Interviewer: The target is a DUF1311 domain-containing protein from Alphaproteobacteria, possibly just one domain of it, and the binder is an 83-residue minibinder.

Target sequence: MKMIAAAVAVFVMTAPAWADMPIYDVKKHCDAVAAFGGTPSQSILNGCLNMEQSAYDRLKPVWNTLPTAMQNHCDQVATFGGGGSYSLLSGCVDQEISAAKANENFRFKR

Starting binder: NSGLSEEETGLKVAKIVSKVNLTLANLYFFGDKLAEKKLEDLGEEAAEVISGWSEEEREEFLKNFKKNAKKGLDKVKELIKQQ

The predicted pose of the binder on its target:
């Protein structure tokens, strides 16, 4: 009679506390921006791509310090138009941080 | 306006279109009652940025800008109505 007691190994595994930066189709976003005035413009496309790169570079080093709720909300804002934009993501994050700072100092007056 | 390079103009227009997109998102998520006014103001800002273009180029661009901004506004209003 072979009774094999299954050893239950309890793994204390913590999921990573950070979320990776979302991956957006920047070219698709900027193609739409470049065509907003009708005929696609290479100068507007270039401006959009540089603006997206600058926003990404500014946001990436601090992304993992942001609350998960803010990350998720601003991802929804940034992808509202379909393709996603790091400029919109960064703008949303800036708005949320500014509001949080204002809330820290807020004092309701009666 | 006068003296803007093609590169400077392209960047400024891209920033204005990004503000259009943010304005539409803020209308959808927060119900910003000033969205239509803000879109109109952005159109006037775009007109100033492209003031160095030919008359034909300005007219075509602003016509399409206004059309696309209105299309976006109407789409957001429809999405809100479905909530």
């Amino acid at each position: 009679m072979k009774m094999i007691a299954a050893a239950v190994a309890v793994f204390v595994m913590t999921a990573p506390a950070w979320a990776d930066m979302p991956i957006y189709d920047v070219k698709k976003h900027c193609d739409a921006v470049a065509a907003f005035g009708g005929t696609p413009s290479q100068s507007i496309l270039n401006g959009c791509l540089n603006m997206e790169q600058s926003a990404y570079d500014r946001l990436k080093p601090v992304w993992n310090t942001l609350p998960t709720a803010m990350q998720n909300h601003c991802d929804q804002v940034a992808t509202f138009g379909g393709g996603g934009s790091y400029s919109l993501l960064s703008g949303c994050v800036d708005q949320e941080i500014s509001a949080a700072k204002a809330n820290e100092n807020f004092r309701f007056k009666r | 306006n006068s003296g803007l390079s093609e590169e400077e103009t392209g960047l400024k227009v891209a920033k204005i279109v990004s503000k259009v997109n943010l304005t539409l998102a803020n209308l959808y998520f927060f119900g910003d009652k000033l969205a239509e006014k803000k879109l109109e103001d952005l159109g006037e800002e775009a007109a100033e940025v492209i003031s160095g273009w030919s008359e034909e180029e300005r007219e075509e661009f602003l016509k399409n800008f206004k059309k696309n901004a209105k299309k976006g506004l109407d789409k957001v209003k429809e999405l809100i109505k479905q909530q």

Where do they meet?

Designer: On a largely helical surface of the target that includes I44, M51, F80 and L88, plus a loop carrying F36 and G37. The binder lays its first and third helices against it. All structures and effects on binding here are computed, not measured.

Interviewer: The first trial is N21H + N68Q. Binder N21 rests on target L88, while N68 touches target F36 and hydrogen-bonds to its backbone.

Designer: The pair is predicted to be tolerated, and the start remains the current lead. Both residues still touch their partners. The hydrogen bond disappears, so it may be dispensable.

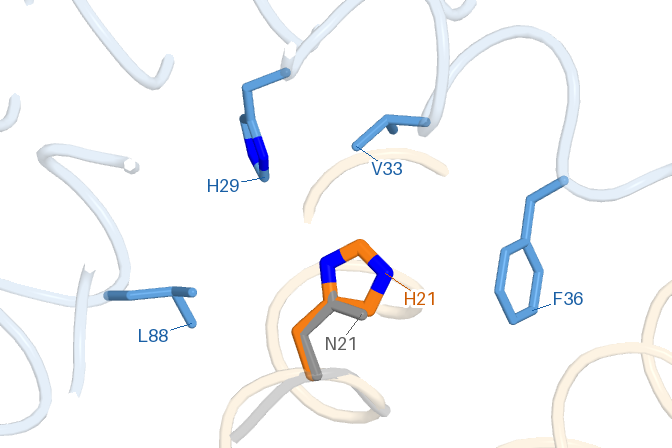
N21H near target H29, V33, F36 and L88, with the old side chain gray, the new one orange and target residues blue. Dashes in these pictures mark polar contacts in a single prediction; a bond that most other predictions lack is treated as absent in the text.

Interviewer: What about S18V + N21K? Binder S18 lies against target M51, and N21 against L88.

Designer: Predicted affinity is higher, making this the current lead. V18 touches target M51 and L88, while K21 keeps L88 and hydrogen-bonds to target H29. Binder L11 also reaches M51. Valine plausibly suits this greasy patch better than serine, though neither mutation is tested alone.

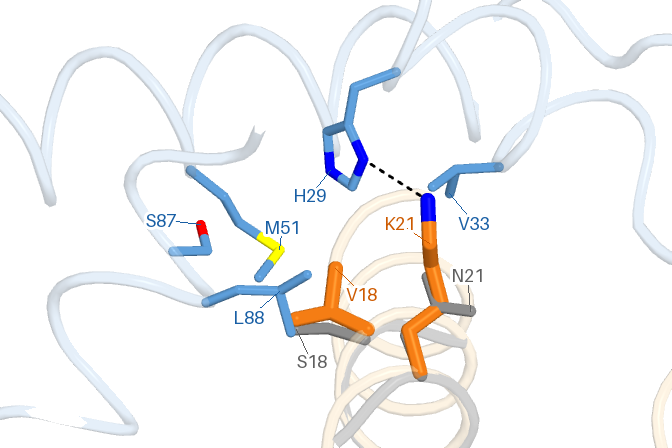
S18V + N21K with target H29, M51 and L88.

Interviewer: Next is F29H + N68V. Binder F29 spans target H73, Q76, V77 and F80, and N68 bonds to the F36 backbone.

Designer: That ranks far lower. The histidine retains only V77, and V68 touches F36 without bonding. Since losing that bond was tolerated earlier, I suspect the smaller, more polar ring at 29.

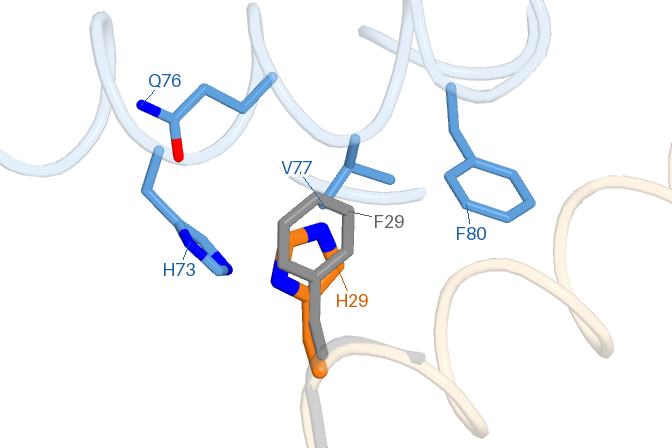
F29H with target H73, Q76, V77 and F80.

Interviewer: And K15R + A69S? Binder K15 leans on target M51, and A69 grazes F36.

Designer: The ranking is essentially unchanged, as are those contacts. Arginine, like lysine, has a hydrocarbon stem that can presumably cover methionine.

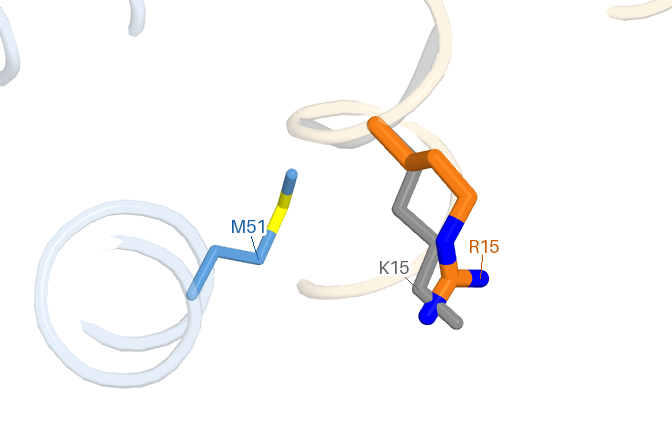
K15R beside target M51.

Interviewer: In L22I + L79E, the binder's leucines start against target L88 and F80, respectively.

Designer: It comes out level in the prediction. I22 keeps L88, but binder V18 loses it, and E79 leaves F80. Binder E60 gains a hydrogen bond to target T39, which may offset those losses.

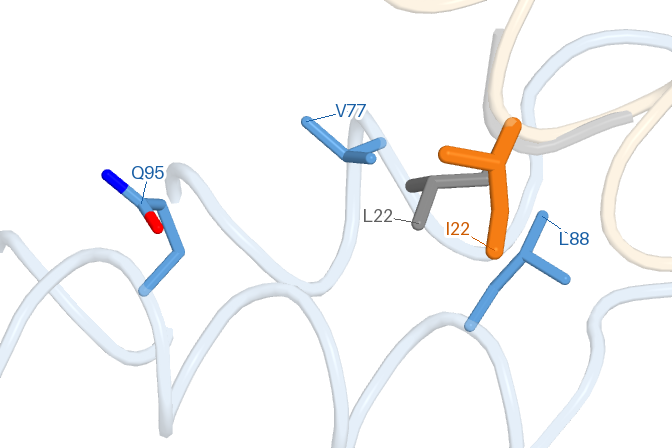
L22I with target V77, L88 and Q95.

Interviewer: How does E7N + A14W fare? Binder E7 has no stable partner, and A14 sits against target C48.

Designer: It is predicted to be severely damaging. No reliable bound arrangement emerges, so I cannot describe new contacts. Tryptophan probably cannot fit where alanine approaches the target helix so closely.

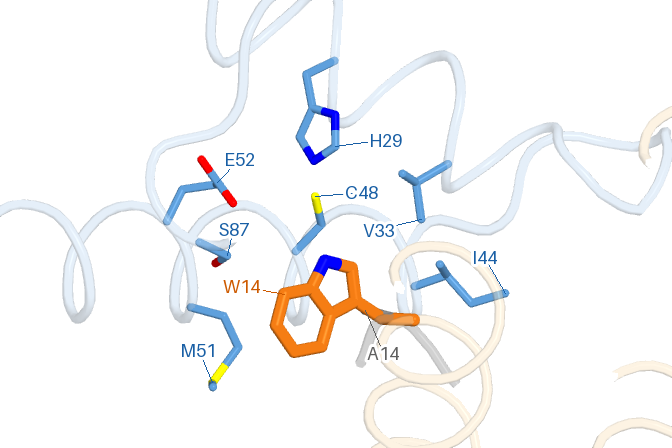
A14W amid target V33, I44, C48 and M51.

Interviewer: Take F29L + V76Q. Binder F29 covers target H73, Q76, V77 and F80, and V76 also meets F80.

Designer: This comes out behind in the prediction. L29 holds only V77. The new glutamine still touches F80, where binder L24 arrives and L79 departs. Leucine is hydrophobic but likely lacks the ring's breadth, though the glutamine could contribute too.

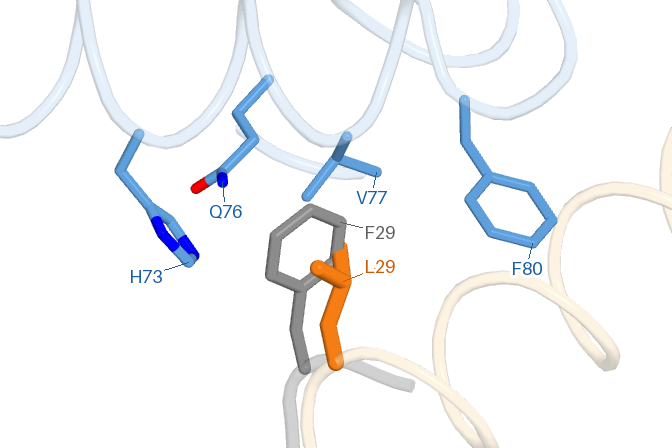
F29L with target H73, Q76, V77 and F80.

Interviewer: Then A14G + F61L, where binder A14 touches target C48 and F61 lies over G37.

Designer: Predicted affinity is much lower. L61 keeps G37, while G14 only skims V33, I44 and M51. Removing the methyl group may leave a gap, and glycine tends to destabilize helices.

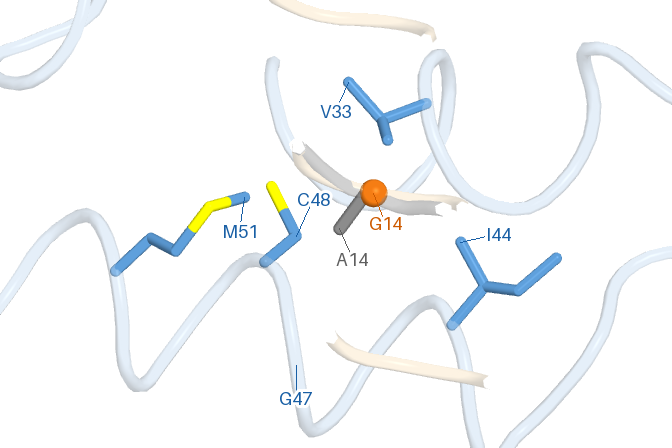
G14 from A14G among target V33, I44, C48 and M51.

Interviewer: What of K21S + F29Y? Binder K21 contacts target H29 and L88, and F29 occupies the H73-to-F80 patch.

Designer: It ranks lower. S21 keeps only L88. Y29 hydrogen-bonds to the target Q76 backbone but loses H73, and binder L79 slips off F80. The added hydroxyl may shift the ring unfavorably, although serine could share the blame.

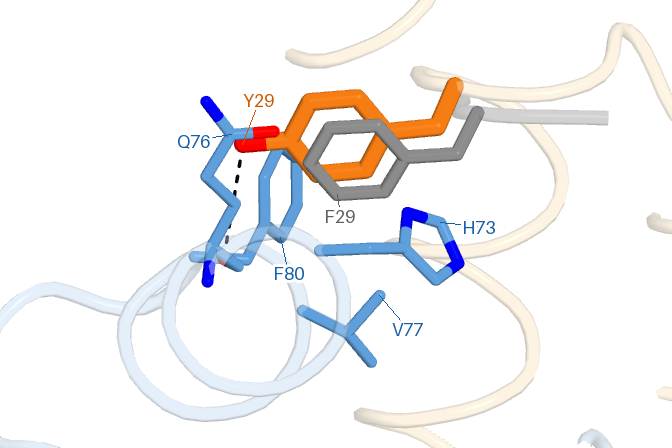
F29Y with target H73, Q76, V77 and F80.

Interviewer: Now V13M + F30K. Binder V13 touches target I44, and F30 touches H73.

Designer: These are predicted to be advantageous, and both enter the current lead. M13 stays on I44, while K30 forms a salt bridge with target E96. Binder L22 gains target G91, and F61 gains I44. Charge pairing and closer packing are both plausible explanations.

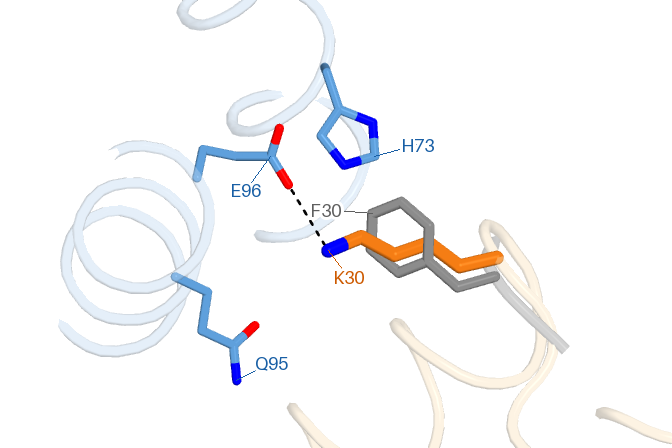
F30K with target H73, Q95 and E96.

Interviewer: Consider A14V + L24I. Binder A14 nestles against target G47 and C48, and L24 brushes F80.

Designer: The design comes out behind in the prediction. I24 still only brushes F80. V14 adds I44 and M51, and binder F65 gains a backbone hydrogen bond with target F36, but binder L11 loses G47 and M51. The branched valine may wedge the helices apart.

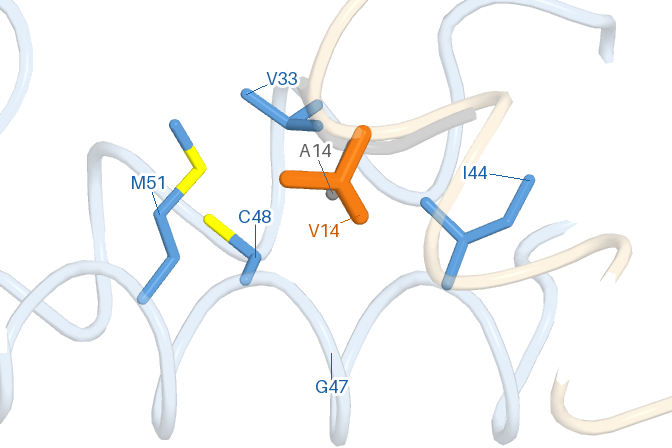
A14V with target I44, G47, C48 and M51.

Interviewer: And V17I + G43A? Binder V17 meets target V33 and F36, whereas binder G43, in the second helix, has no lasting contact.

Designer: Both together are predicted to be tolerated, without displacing the current lead. I17 keeps the same partners and A43 gains none. There seems to be room for a slightly larger hydrophobe at 17.

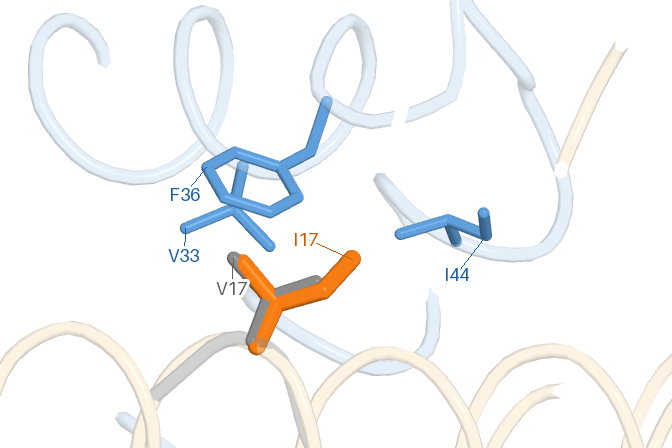
V17I with target V33, F36 and I44.

Interviewer: A14L + F29A changes the binder residues facing target G47 and C48 and the H73-to-F80 patch.

Designer: It falls far behind in the prediction. L14 adds M51, but binder L11 and K15 lose it, and L11 also leaves G47. A29 hardly reaches H73 and V77. Crowding at one position and a hollow at the other could both hurt.

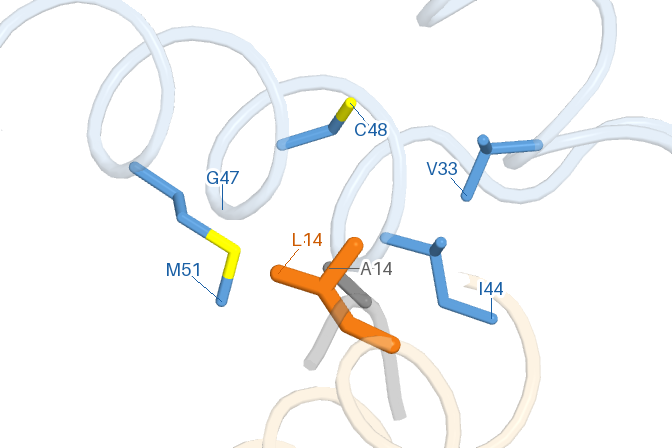
A14L with target G47, C48 and M51.

Interviewer: How about F61H + F65W? Binder F61 touches target G37 and I44, and F65 touches F36.

Designer: Predicted affinity is about the same. H61 keeps only G37, W65 stays on F36, and binder V20 loses F36. This loop appears to accept different flat rings.

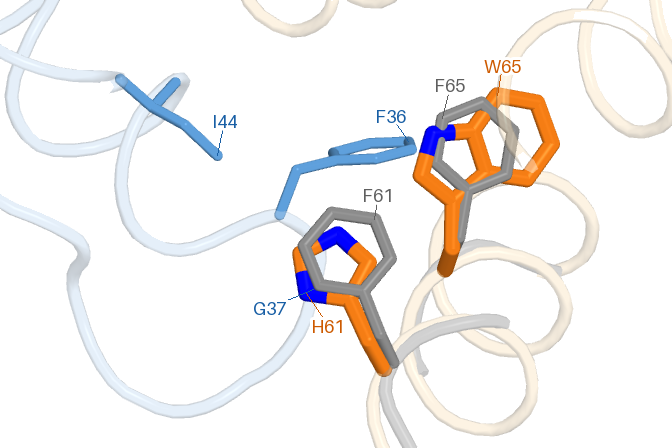
F61H + F65W with target F36, G37 and I44.

Interviewer: Next, K21A + K33E. In the current lead, binder K21 rests on target H29 and L88, and K33 sits in a loop without a steady partner.

Designer: It ranks about equally. A21 keeps L88 but not H29, E33 finds no partner, and binder V20 leaves F36. So lysine seems optional at 21, which points toward V18 for the earlier gain without proving it.

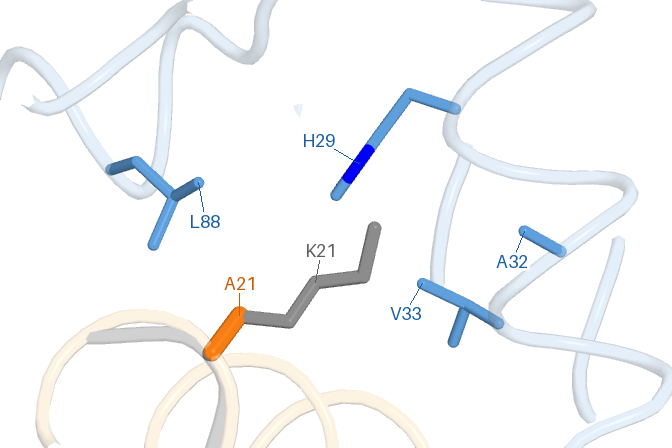
K21A with target H29, V33 and L88.

Interviewer: What happens with F61A + N68R? Binder F61 covers target G37 and I44, and N68 bonds to the F36 backbone.

Designer: That is predicted to be damaging. A61 scarcely reaches G37, and binder V20 loses F36. R68 still touches F36 but bonds to the target A35 backbone instead, apparently without making up for the missing ring.

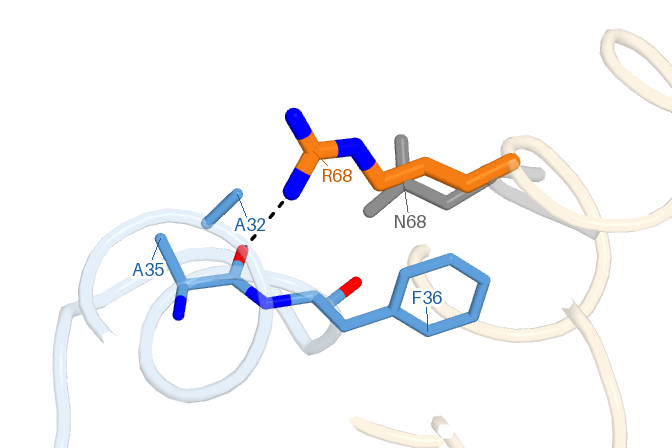
N68R with target A32, A35 and F36.

Interviewer: In G10P + L79K, binder G10 lightly touches target S43, I44 and G47, and L79 lies on F80.

Designer: The prediction shows little change. P10 settles against S43 and I44, K79 keeps F80, and binder A14 loses G47. Proline often disrupts helices, but may be accommodated this near the start of one.

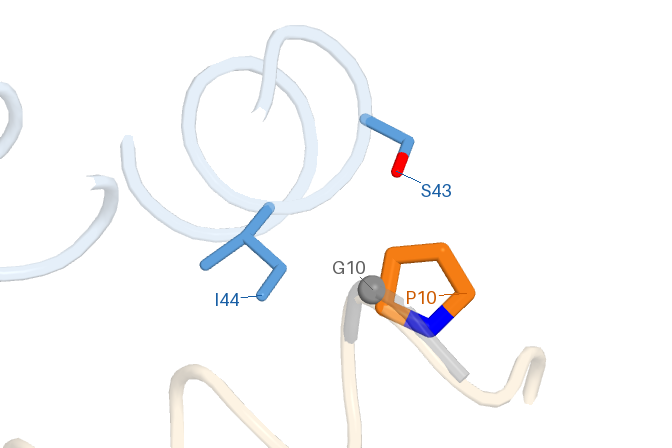
G10P with target S43 and I44.

Interviewer: And L22V + K30R? Binder L22 contacts target L88, G91 and Q95, and K30 pairs with E96.

Designer: They are predicted to be tolerated, with no gain to carry forward. V22 keeps only L88, and R30 rests on Q95 without the salt bridge. Binder V18 loses L88, A25 loses F80, and N26 loses its hydrogen bond to Q95. The contacts don't explain why this costs so little, but the salt bridge looks nonessential.

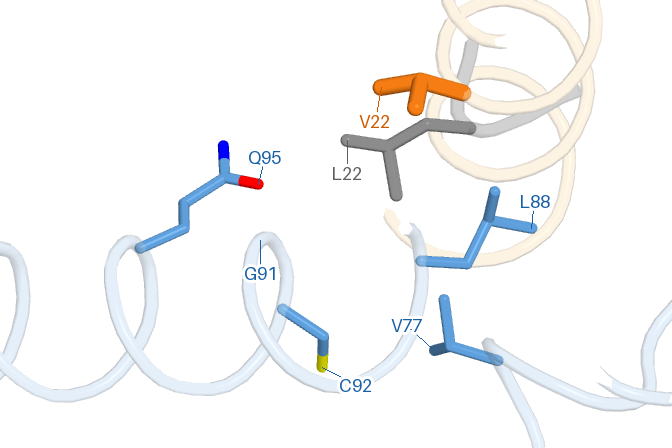
L22V with target L88, G91 and Q95.

Interviewer: Then M13S + A14M. Binder M13 lies on target I44, and A14 on G47 and C48.

Designer: Predicted affinity drops sharply. S13 loses steady contact, while M14 touches V33, I44 and C48. Binder L11 leaves M51, and F61 leaves I44. Excess bulk at 14 and lost hydrophobic cover at 13 may both contribute.

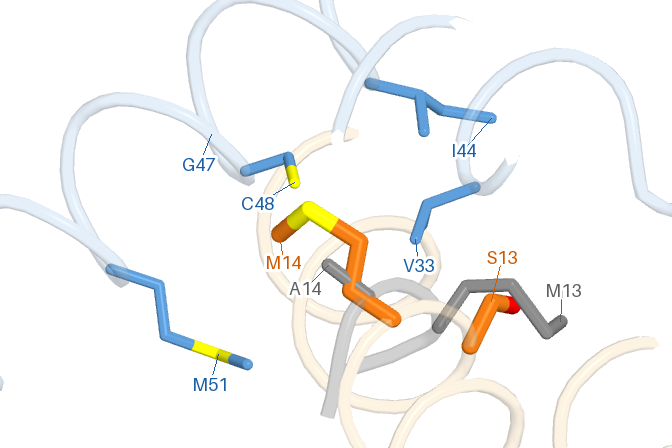
M13S + A14M with target V33, I44, G47 and C48.

Interviewer: Which design is best overall?

Designer: The one carrying V13M + S18V + N21K + F30K. It ranks far higher than the start, with a confidently predicted interface.

Final binder: NSGLSEEETGLKMAKIVVKVKLTLANLYFKGDKLAEKKLEDLGEEAAEVISGWSEEEREEFLKNFKKNAKKGLDKVKELIKQQ

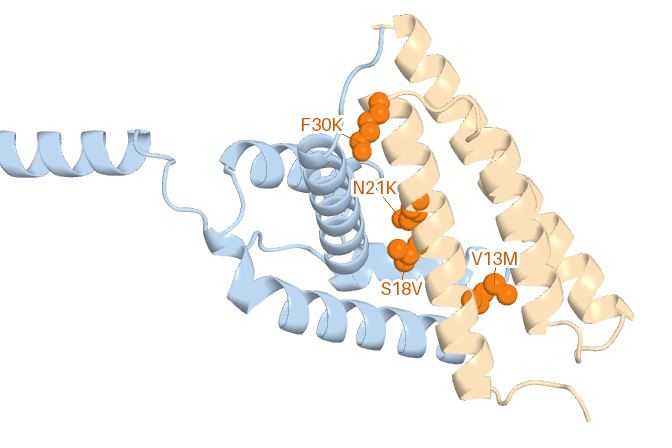
The whole final complex, with the target pale blue, the binder pale orange and side chains that differ from the start as orange spheres.

Interviewer: So what does this target want from a binder?

Designer: With the caution that mutations always came in pairs, the predictions favor alanine at binder position 14, against target G47 and C48, and phenylalanine at 29, across target H73, Q76, V77 and F80. Every design replacing either ranks lower.

They also favor hydrophobic side chains at binder 13, 17, 18 and 22, covering target I44, V33, M51 and L88, and rings at 61 and 65 against the target's F36 and G37 loop. Lysines at binder 21 and 30 belong to the best design but appear replaceable, and 15 and 79 allow some variety.

They argue against glycine or extra bulk at 14, a smaller or more polar residue at 29, and probably trimming 61 to alanine. An added hydrogen bond does not seem to compensate for a poorer fit at those positions.